The target is a CBS domain-containing protein from Cytophagales, and the binder is an 84-residue minibinder.

Target sequence: MIAEELINQMIPPLKLSDTPAKAVRWMEEFRVNQLPVVKLRQFLGLITEEDILEAKVAHESLQTVPFGYEDVFVLHNQHFYNVMETAIKNKVQVVPVLDEQREFLGVITVNDTISAFGQMSALQGQGGILVLSMNERDYSLTEISRLVESNNAKILSSYVSPDEVDPFRIRLTLKINTSDLKRIIATFERFNYRITAQYQDATEEKDDQDRLDMLLRFINI

Starting binder sequence: SPERTFEKILAYFRKEADFSEKELIQRPRILEELMSIYAGFIRKAARGGSPEDKRKKKMFESFYRQLAPLKEYYLKKIHAKLAQ

Computed backbone of the complex, before any changes:
Amino acid sequence: MIAEELINQMIPPLKLSDTPAKAVRWMEEFRVNQLPVVKLRQFLGLITEEDILEAKVAHESLQTVPFGYEDVFVLHNQHFYNVMETAIKNKVQVVPVLDEQREFLGVITVNDTISAFGQMSALQGQGGILVLSMNERDYSLTEISRLVESNNAKILSSYVSPDEVDPFRIRLTLKINTSDLKRIIATFERFNYRITAQYQDATEEKDDQDRLDMLLRFINI
Amino acid sequence: SPERTFEKILAYFRKEADFSEKELIQRPRILEELMSIYAGFIRKAARGGSPEDKRKKKMFESFYRQLAPLKEYYLKKIHAKLAQ
């Protein structure tokens, strides 16, 4: 997934001619604490609710409100990991997306990146989670995958992280397509792998019918 | 019945009105949530192999496809209103 595919379709840019009241209203409606300001397709920066409140003089337009973040953006063809990194590094909830000419294309919210990550990984699928601890030298995804598949299961996603205590060890987190982890755990233990945690997906899929019922009540049908 | 429920959803979004800015912003948000819900129903039906599961999958796919033009319509209305 690249940045231009993740652009939020609802959040428009503010203009310098817009009022501070409109900016605050849009922040509330779009549930963000900052919005992009654009002039003639040029990204000028992100204005925050704080910028408006700290402007101690009543302003008729955003023209006179100081704001920043003019260098906070990603290019349209960058990977969504770069979007997440930019949001984290700059502590923003909204990441501007520009083309190669530095013209404004739109923004990506932090929630948009969470949704993209969920689609990229098998986080929404049924199954169990295993956490293994091992020396970095002993890590073999090939062997680990073979042991899982020998139990008629498949790894849906995996990632490596540092051990919390021992700098020479890693943690391997596996999402597996079955909740019946007993045989898989026993197999790993026979091959001298250490299981440090397990999480079974009892009903991890949110009940979509409940979501629908709640939404129908919200719109009063 | 899922079909009757969906007909009520369509009727809600096909009402013509002079919507406020707040109401216009809310409608694509609701449609996006609905499309996410029906995508979940599609995935659940796809895991089954029965003739009933295949029928449900086709039905929910149809619902999903009918919501997309409504979302596009409201996005265009929002952009037109905000261009003023």

Every structure and every binding outcome described here is computed by a model; none has been measured.

The starting design is the first incumbent, and the first variant is Glu33Gln, on helix 2 of the binder. It is predicted to bind about as well as the incumbent, which stays in place. Glu33 forms a salt bridge with the target's Arg211 and rests against the target's Leu215. Gln33 keeps the contact with Leu215 but, being neutral, gives up the salt bridge. The binder's Glu21 also loses a hydrogen bond to the target's Trp26. A likely reading is that the charge pair with Arg211 adds little here.

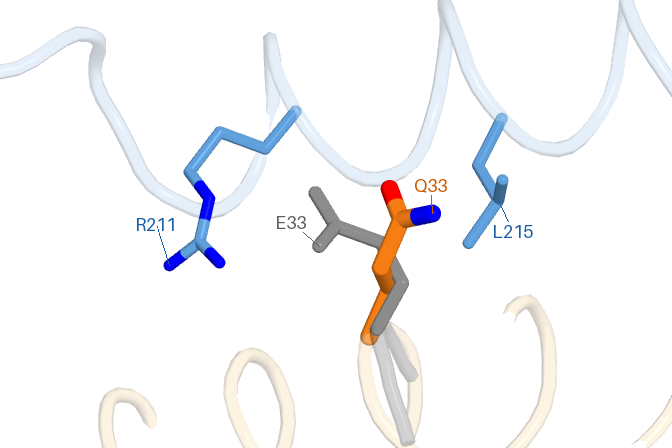
Glu33Gln beside the target's Arg211 and Leu215, with the old side chain in gray, the new one in orange and the target's residues in blue. Each close-up shows one of several predicted models, with close polar atoms joined by dashes; some don't hold up in repeat predictions, and the text doesn't count them.

The next variant is Gln26Ser, also on helix 2. The prediction puts it level with the incumbent, which is kept. Gln26 only grazes the target's Phe218, and the smaller Ser26 makes no lasting contact with the target at all. Since there is little contact to lose, it is reasonable to infer that shortening this side chain costs little.

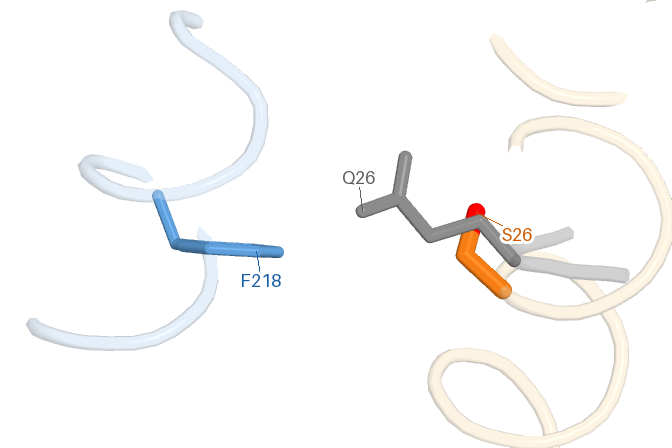
Gln26Ser near the target's Phe218.

Lys8Leu changes helix 1, near the target's Ile221. This variant shows no clear predicted gain or loss, so the incumbent remains. Lysine and leucine alike make only slight contact with Ile221, and Glu21 again loses its hydrogen bond to the target's Trp26. Leucine is greasy and might be expected to suit an isoleucine neighbor, but the model shows no firmer contact, which probably explains the flat result.

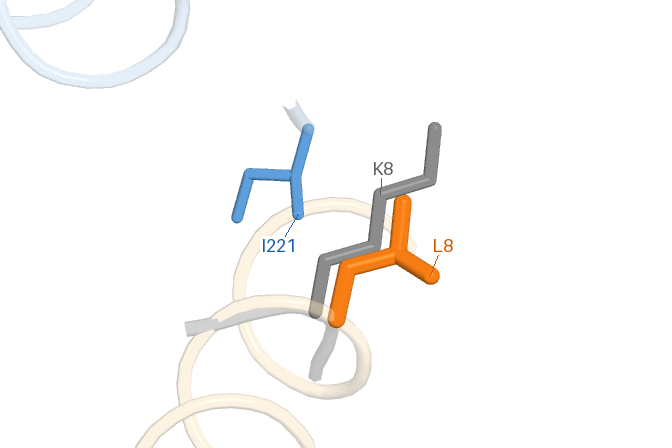
Lys8Leu near the target's Ile221.

Position 26 is changed again, this time by Gln26Tyr. The variant is predicted to bind about as well as the incumbent and is not carried forward. The larger Tyr26 trades the faint touch on the target's Phe218 for a hydrogen bond to the target's Glu29 and packing against it. Elsewhere, the binder's Glu32 gains packing on the target's Met10, and the backbone of Gln84 gains a hydrogen bond to the target's Lys15. Against that, Glu21 loses its hydrogen bond to Trp26 and Ile25 loses its packing on Glu29. The gains and losses may roughly cancel.

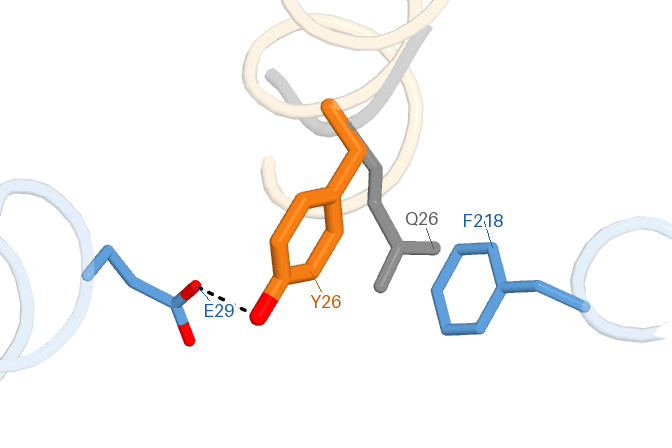
Gln26Tyr near the target's Glu29 and Phe218.

Leu34Glu places a charged residue in the middle of helix 2. This variant is a far poorer predicted binder, and the incumbent stands. Leu34 packs against the target's Leu215, a greasy contact on a greasy patch. For Glu34 the model offers no placement it is sure of, so no new contacts can be read. The probable cause is polarity: a negative charge is a poor match for a leucine that previously met another leucine.

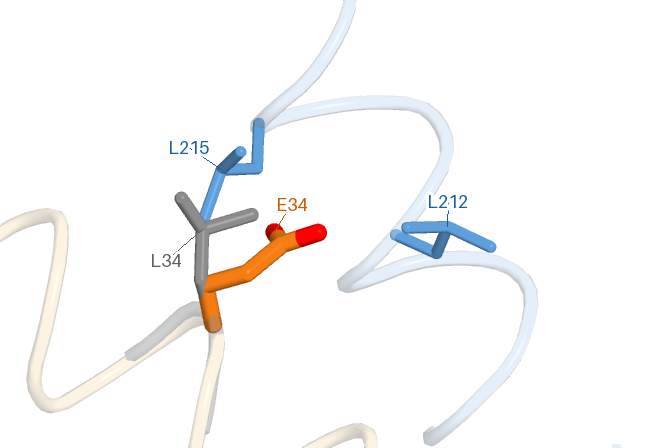
Leu34Glu near the target's Leu212 and Leu215.

Thr5Lys sits near the start of helix 1. It comes out level with the incumbent in the prediction, so nothing changes. Thr5 just reaches the target's Leu216, while the longer Lys5 packs on it properly. The hydrogen bond from Glu21 to the target's Trp26 disappears once more. The added contact seems to bring no benefit, perhaps because this is the edge of the interface and a lysine keeps its charge even when its chain lies along a leucine.

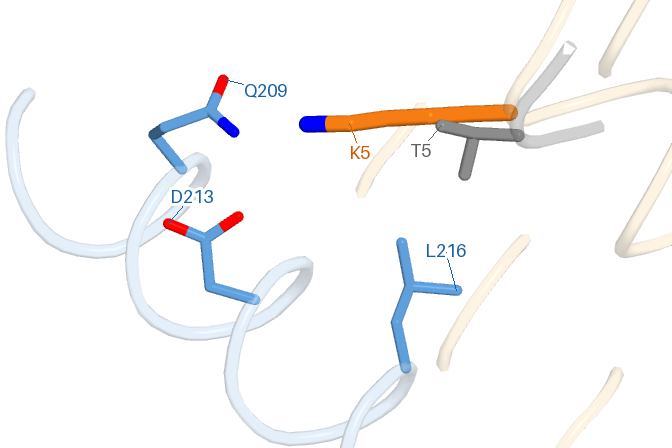
Thr5Lys near the target's Gln209, Asp213 and Leu216.

Ile78Leu turns to helix 3. This variant is a better predicted binder and becomes the new incumbent. Ile78 has no steady contact with the target, whereas Leu78 packs on the target's Met10. Ile25, on helix 2, also gains packing on Met10. The two side chains are equally greasy and equal in size, so the difference presumably lies in shape: leucine's lets it meet Met10 where isoleucine's does not.

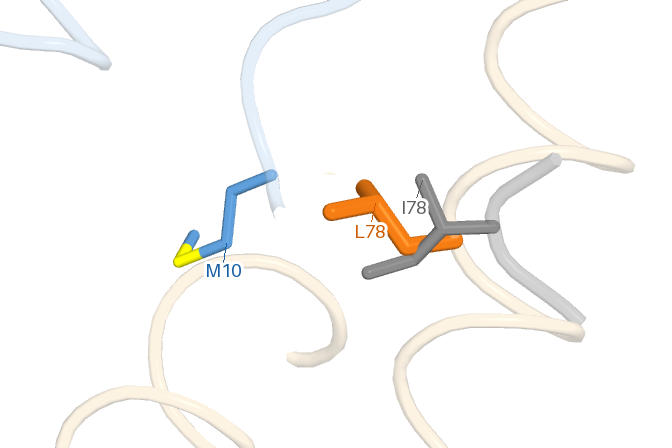
Ile78Leu near the target's Met10.

Gln26Gly removes the side chain at position 26 altogether, now in the background that carries Leu78. It is predicted to bind about as well as the incumbent, which is retained. In this background Gln26 packs on the target's Phe218, and Gly26 has no side chain to do so. Losing that contact makes no clear difference, so it appears to contribute little.

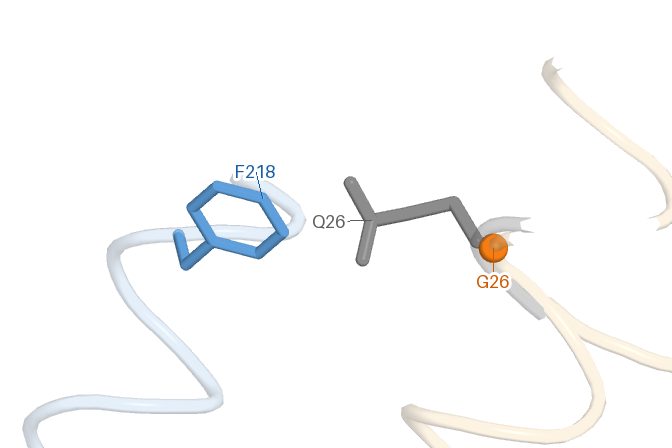
Gln26Gly near the target's Phe218.

Tyr12Gln replaces an aromatic residue on helix 1. The prediction shows no clear change, and the incumbent holds. Tyr12 packs on the target's Ile219 and Ile221; the side chain of Gln12 instead forms a hydrogen bond to the backbone of Ile219. Around it, Thr5 gains packing on Leu216, Lys8 on Ile221 and Lys22 on Glu29, while Ile37 loses its packing on Asp208. One interpretation is that the polar contact and the neighbors' gains make up for the lost aromatic packing.

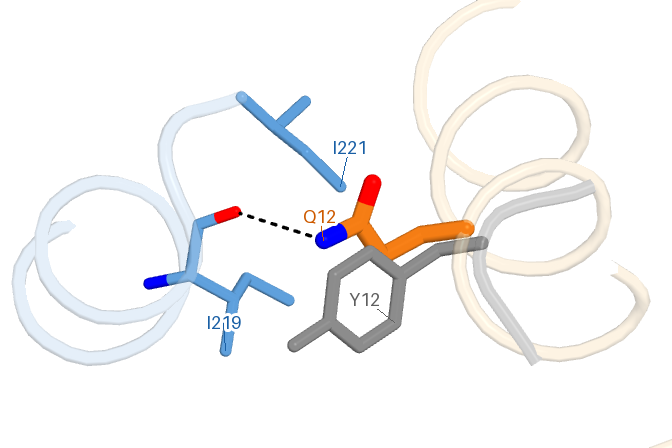
Tyr12Gln near the target's Ile219 and Ile221.

Arg29Tyr exchanges a charged residue on helix 2 for an aromatic one. This variant is a poorer predicted binder and is dropped. Arg29 packs on the target's Met10 and its side chain hydrogen-bonds to the backbone of the target's Glu29, though it also sits near the like charge of the target's Arg31. Tyr29 keeps Met10, adds packing on Phe30 and removes the like-charge pair, yet loses the hydrogen bond. Glu32 gains packing on Met10, while Ile25 loses its own contact there and Gln26 loses Phe218. The contacts do not settle which loss matters; relieving the like charges is evidently not enough.

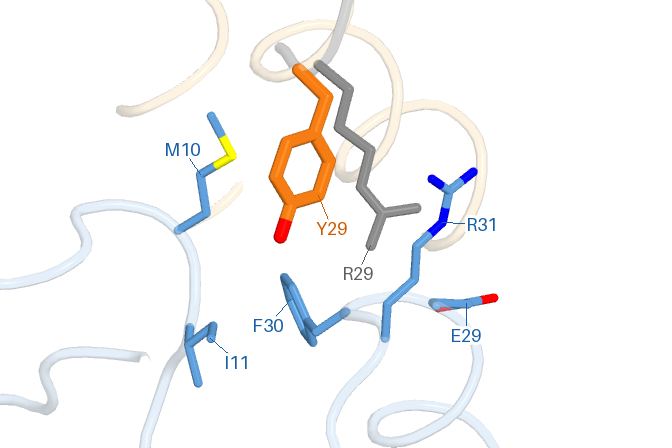
Arg29Tyr near the target's Met10, Ile11, Glu29, Phe30 and Arg31.

Glu21Asn lies near the start of helix 2. The replacement is predicted to impair binding, and the incumbent is kept. Glu21 forms a salt bridge with the target's Arg25; the shorter, neutral Asn21 merely brushes the target's Glu29. Two hydrogen bonds elsewhere also go: Arg29 to the backbone of Glu29, and Lys71 to the target's Gln9. Losing the negative charge opposite Arg25 is the likeliest reason, though the other losses may contribute.

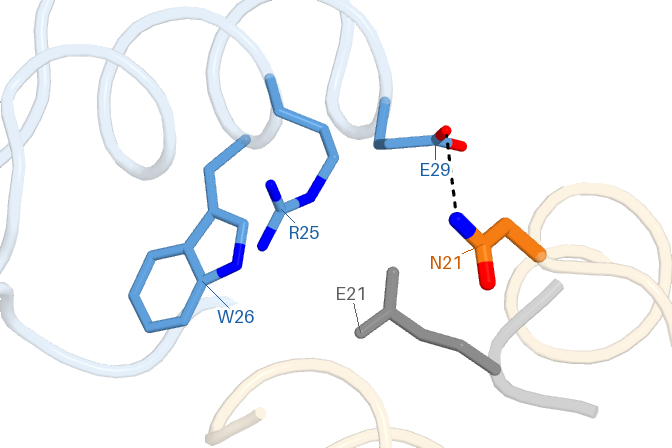
Glu21Asn near the target's Arg25, Trp26 and Glu29.

Gln26Asp returns to position 26 with a negative charge. Its predicted binding is about equal to the incumbent's, so it goes no further. The packing of Gln26 on the target's Phe218 is lost, and Asp26 finds no steady partner. Small, large, absent and charged side chains have now all been modelled here without a clear effect, which suggests that the interface depends little on this position.

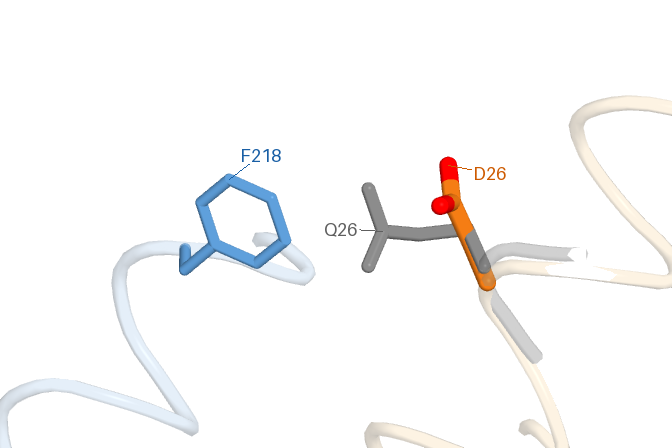
Gln26Asp near the target's Phe218.

His79Tyr changes helix 3, one residue along from Leu78. This variant comes out behind in the prediction, and the incumbent stays. The side chain of His79 hydrogen-bonds to the backbone of the target's Gln9. Tyr79 does the same and packs on Gln9 as well, so its own contacts do not explain the loss. The neighbors fare worse: Ile25 loses Met10, Gln26 loses Phe218 and Lys71 loses its hydrogen bond to Gln9. Possibly the bulkier ring disturbs its surroundings.

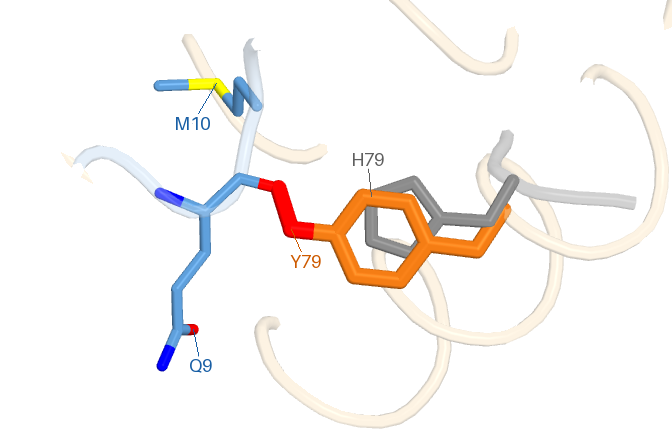
His79Tyr near the target's Gln9 and Met10.

Phe41Tyr, toward the far end of helix 2, adds a hydroxyl group to an aromatic ring. It is neither clearly better nor clearly worse in the prediction, and the incumbent remains. Phe41 packs on the target's Asp208, Gln209 and Leu212. Tyr41 still packs on Asp208 and forms a hydrogen bond to Gln209, but no longer packs on Leu212. Thr5 and Lys8 gain packing on Leu216 and Ile221. A polar contact seems to stand in for a greasy one, with the ring itself preserved.

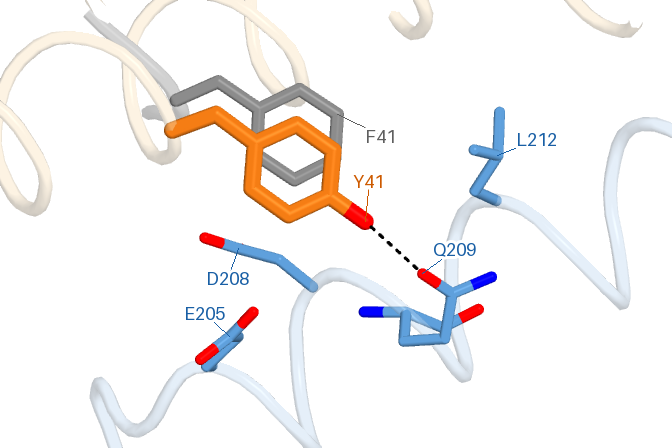
Phe41Tyr near the target's Glu205, Asp208, Gln209 and Leu212.

Leu75Ile is a subtle change on helix 3. The replacement is predicted to improve binding, and this variant takes over as the incumbent. Leu75 packs on the target's Gln9; Ile75 packs on both Gln9 and Met10. Leu78 and Leu82 each gain packing on the target's Phe30, and the side chain of His79 gains a hydrogen bond to the backbone of Met10. Arg29 loses its hydrogen bond to the backbone of Glu29. As size and greasiness are unchanged, the benefit probably comes from a shape that lets helix 3 settle more closely against the target.

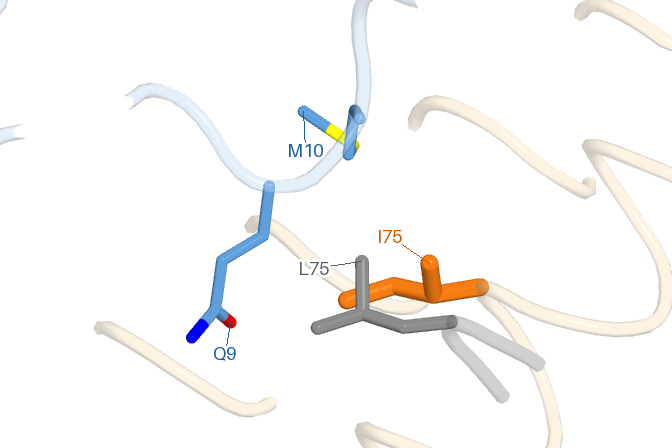
Leu75Ile near the target's Gln9 and Met10.

Glu21His tests position 21 again, now with Ile75 in place. This variant is a poorer predicted binder and is set aside. Glu21 pairs with the target's Arg25 while sitting near the like charge of the target's Glu29. His21 turns that second relationship into a hydrogen bond plus packing on Glu29, but gives up the salt bridge. As with asparagine, the negative charge facing Arg25 is gone, and that is the likeliest cause.

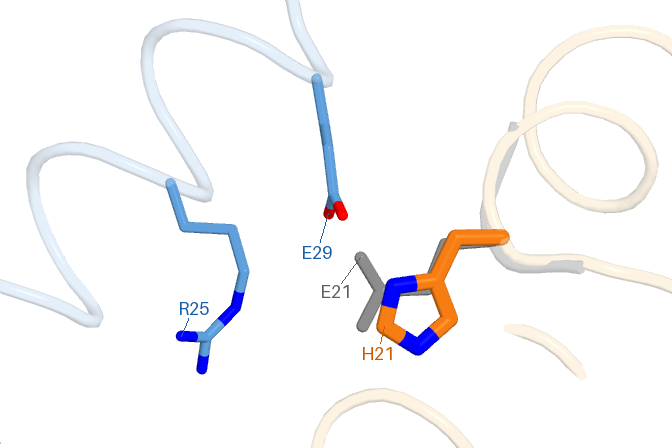
Glu21His near the target's Arg25 and Glu29.

Pro28Val alters helix 2 where it faces the target's Met10. It comes out ahead in the prediction and becomes the incumbent. Proline and valine both pack on Met10. Lys22 gains packing on Glu29, while Arg29 and Ile75 lose theirs on Met10. The listed contacts do not account for the improvement; what can be said is that valine keeps a compact, greasy side chain against Met10.

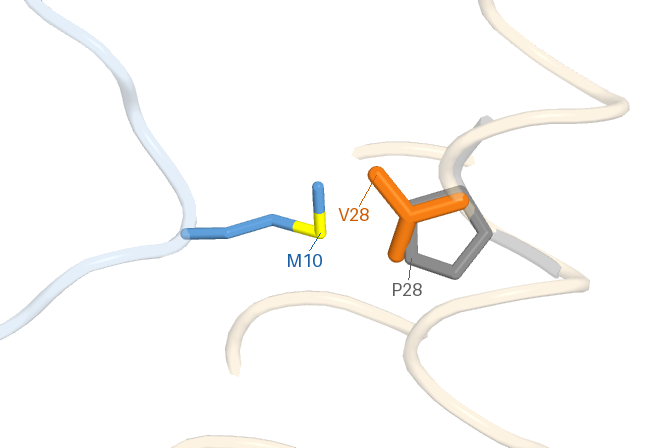
Pro28Val near the target's Met10.

This last incumbent is the overall best. It carries Ile78Leu, Leu75Ile and Pro28Val, and is predicted to bind far better than the starting design.

Final binder sequence: SPERTFEKILAYFRKEADFSEKELIQRVRILEELMSIYAGFIRKAARGGSPEDKRKKKMFESFYRQLAPLKEYYIKKLHAKLAQ

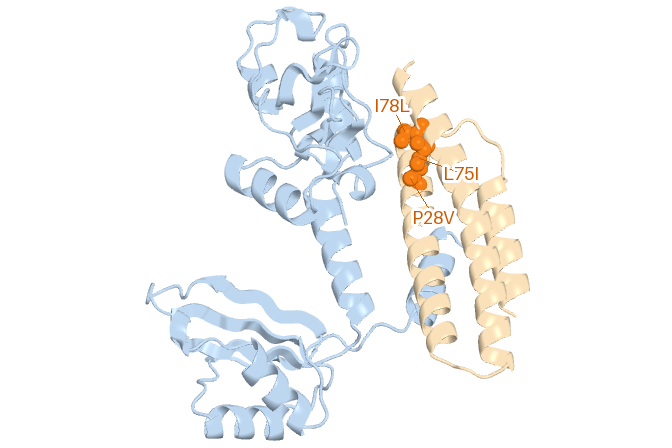
The whole final complex, with the target in pale blue, the binder in pale orange and the side chains that differ from the start as orange spheres.

The predictions favor a binder that meets this target with a greasy surface, framed by a few well-placed polar groups. Around the target's Met10, they favor leucine at 78, isoleucine at 75 and valine at 28. Each was tested alone against its incumbent, so each gain belongs to that replacement in its own background. Leucine and isoleucine are not interchangeable here: position 78 favors one and position 75 the other.

On helix 2, position 34 calls for a greasy side chain against Leu215, and glutamate there is the change to avoid most. Ile30 and Ile37 also pack on this side of the target, but no replacement tests them. Position 21 favors glutamate, facing Arg25; both asparagine and histidine are predicted to do worse. Arginine is favored over tyrosine at 29, and histidine over tyrosine at 79, though the contacts leave the reasons open.

Other positions look forgiving. Position 26 accepts serine, tyrosine, glycine or aspartate with no clear change. Glutamine serves about as well as glutamate at 33 and tyrosine at 12, and tyrosine about as well as phenylalanine at 41. Lysine at 5 and leucine at 8 bring no clear gain. More contacts alone do not make a better predicted binder: what the predictions reward is greasy side chains of the right shape near Met10, a greasy residue against Leu215 and a negative charge opposite Arg25.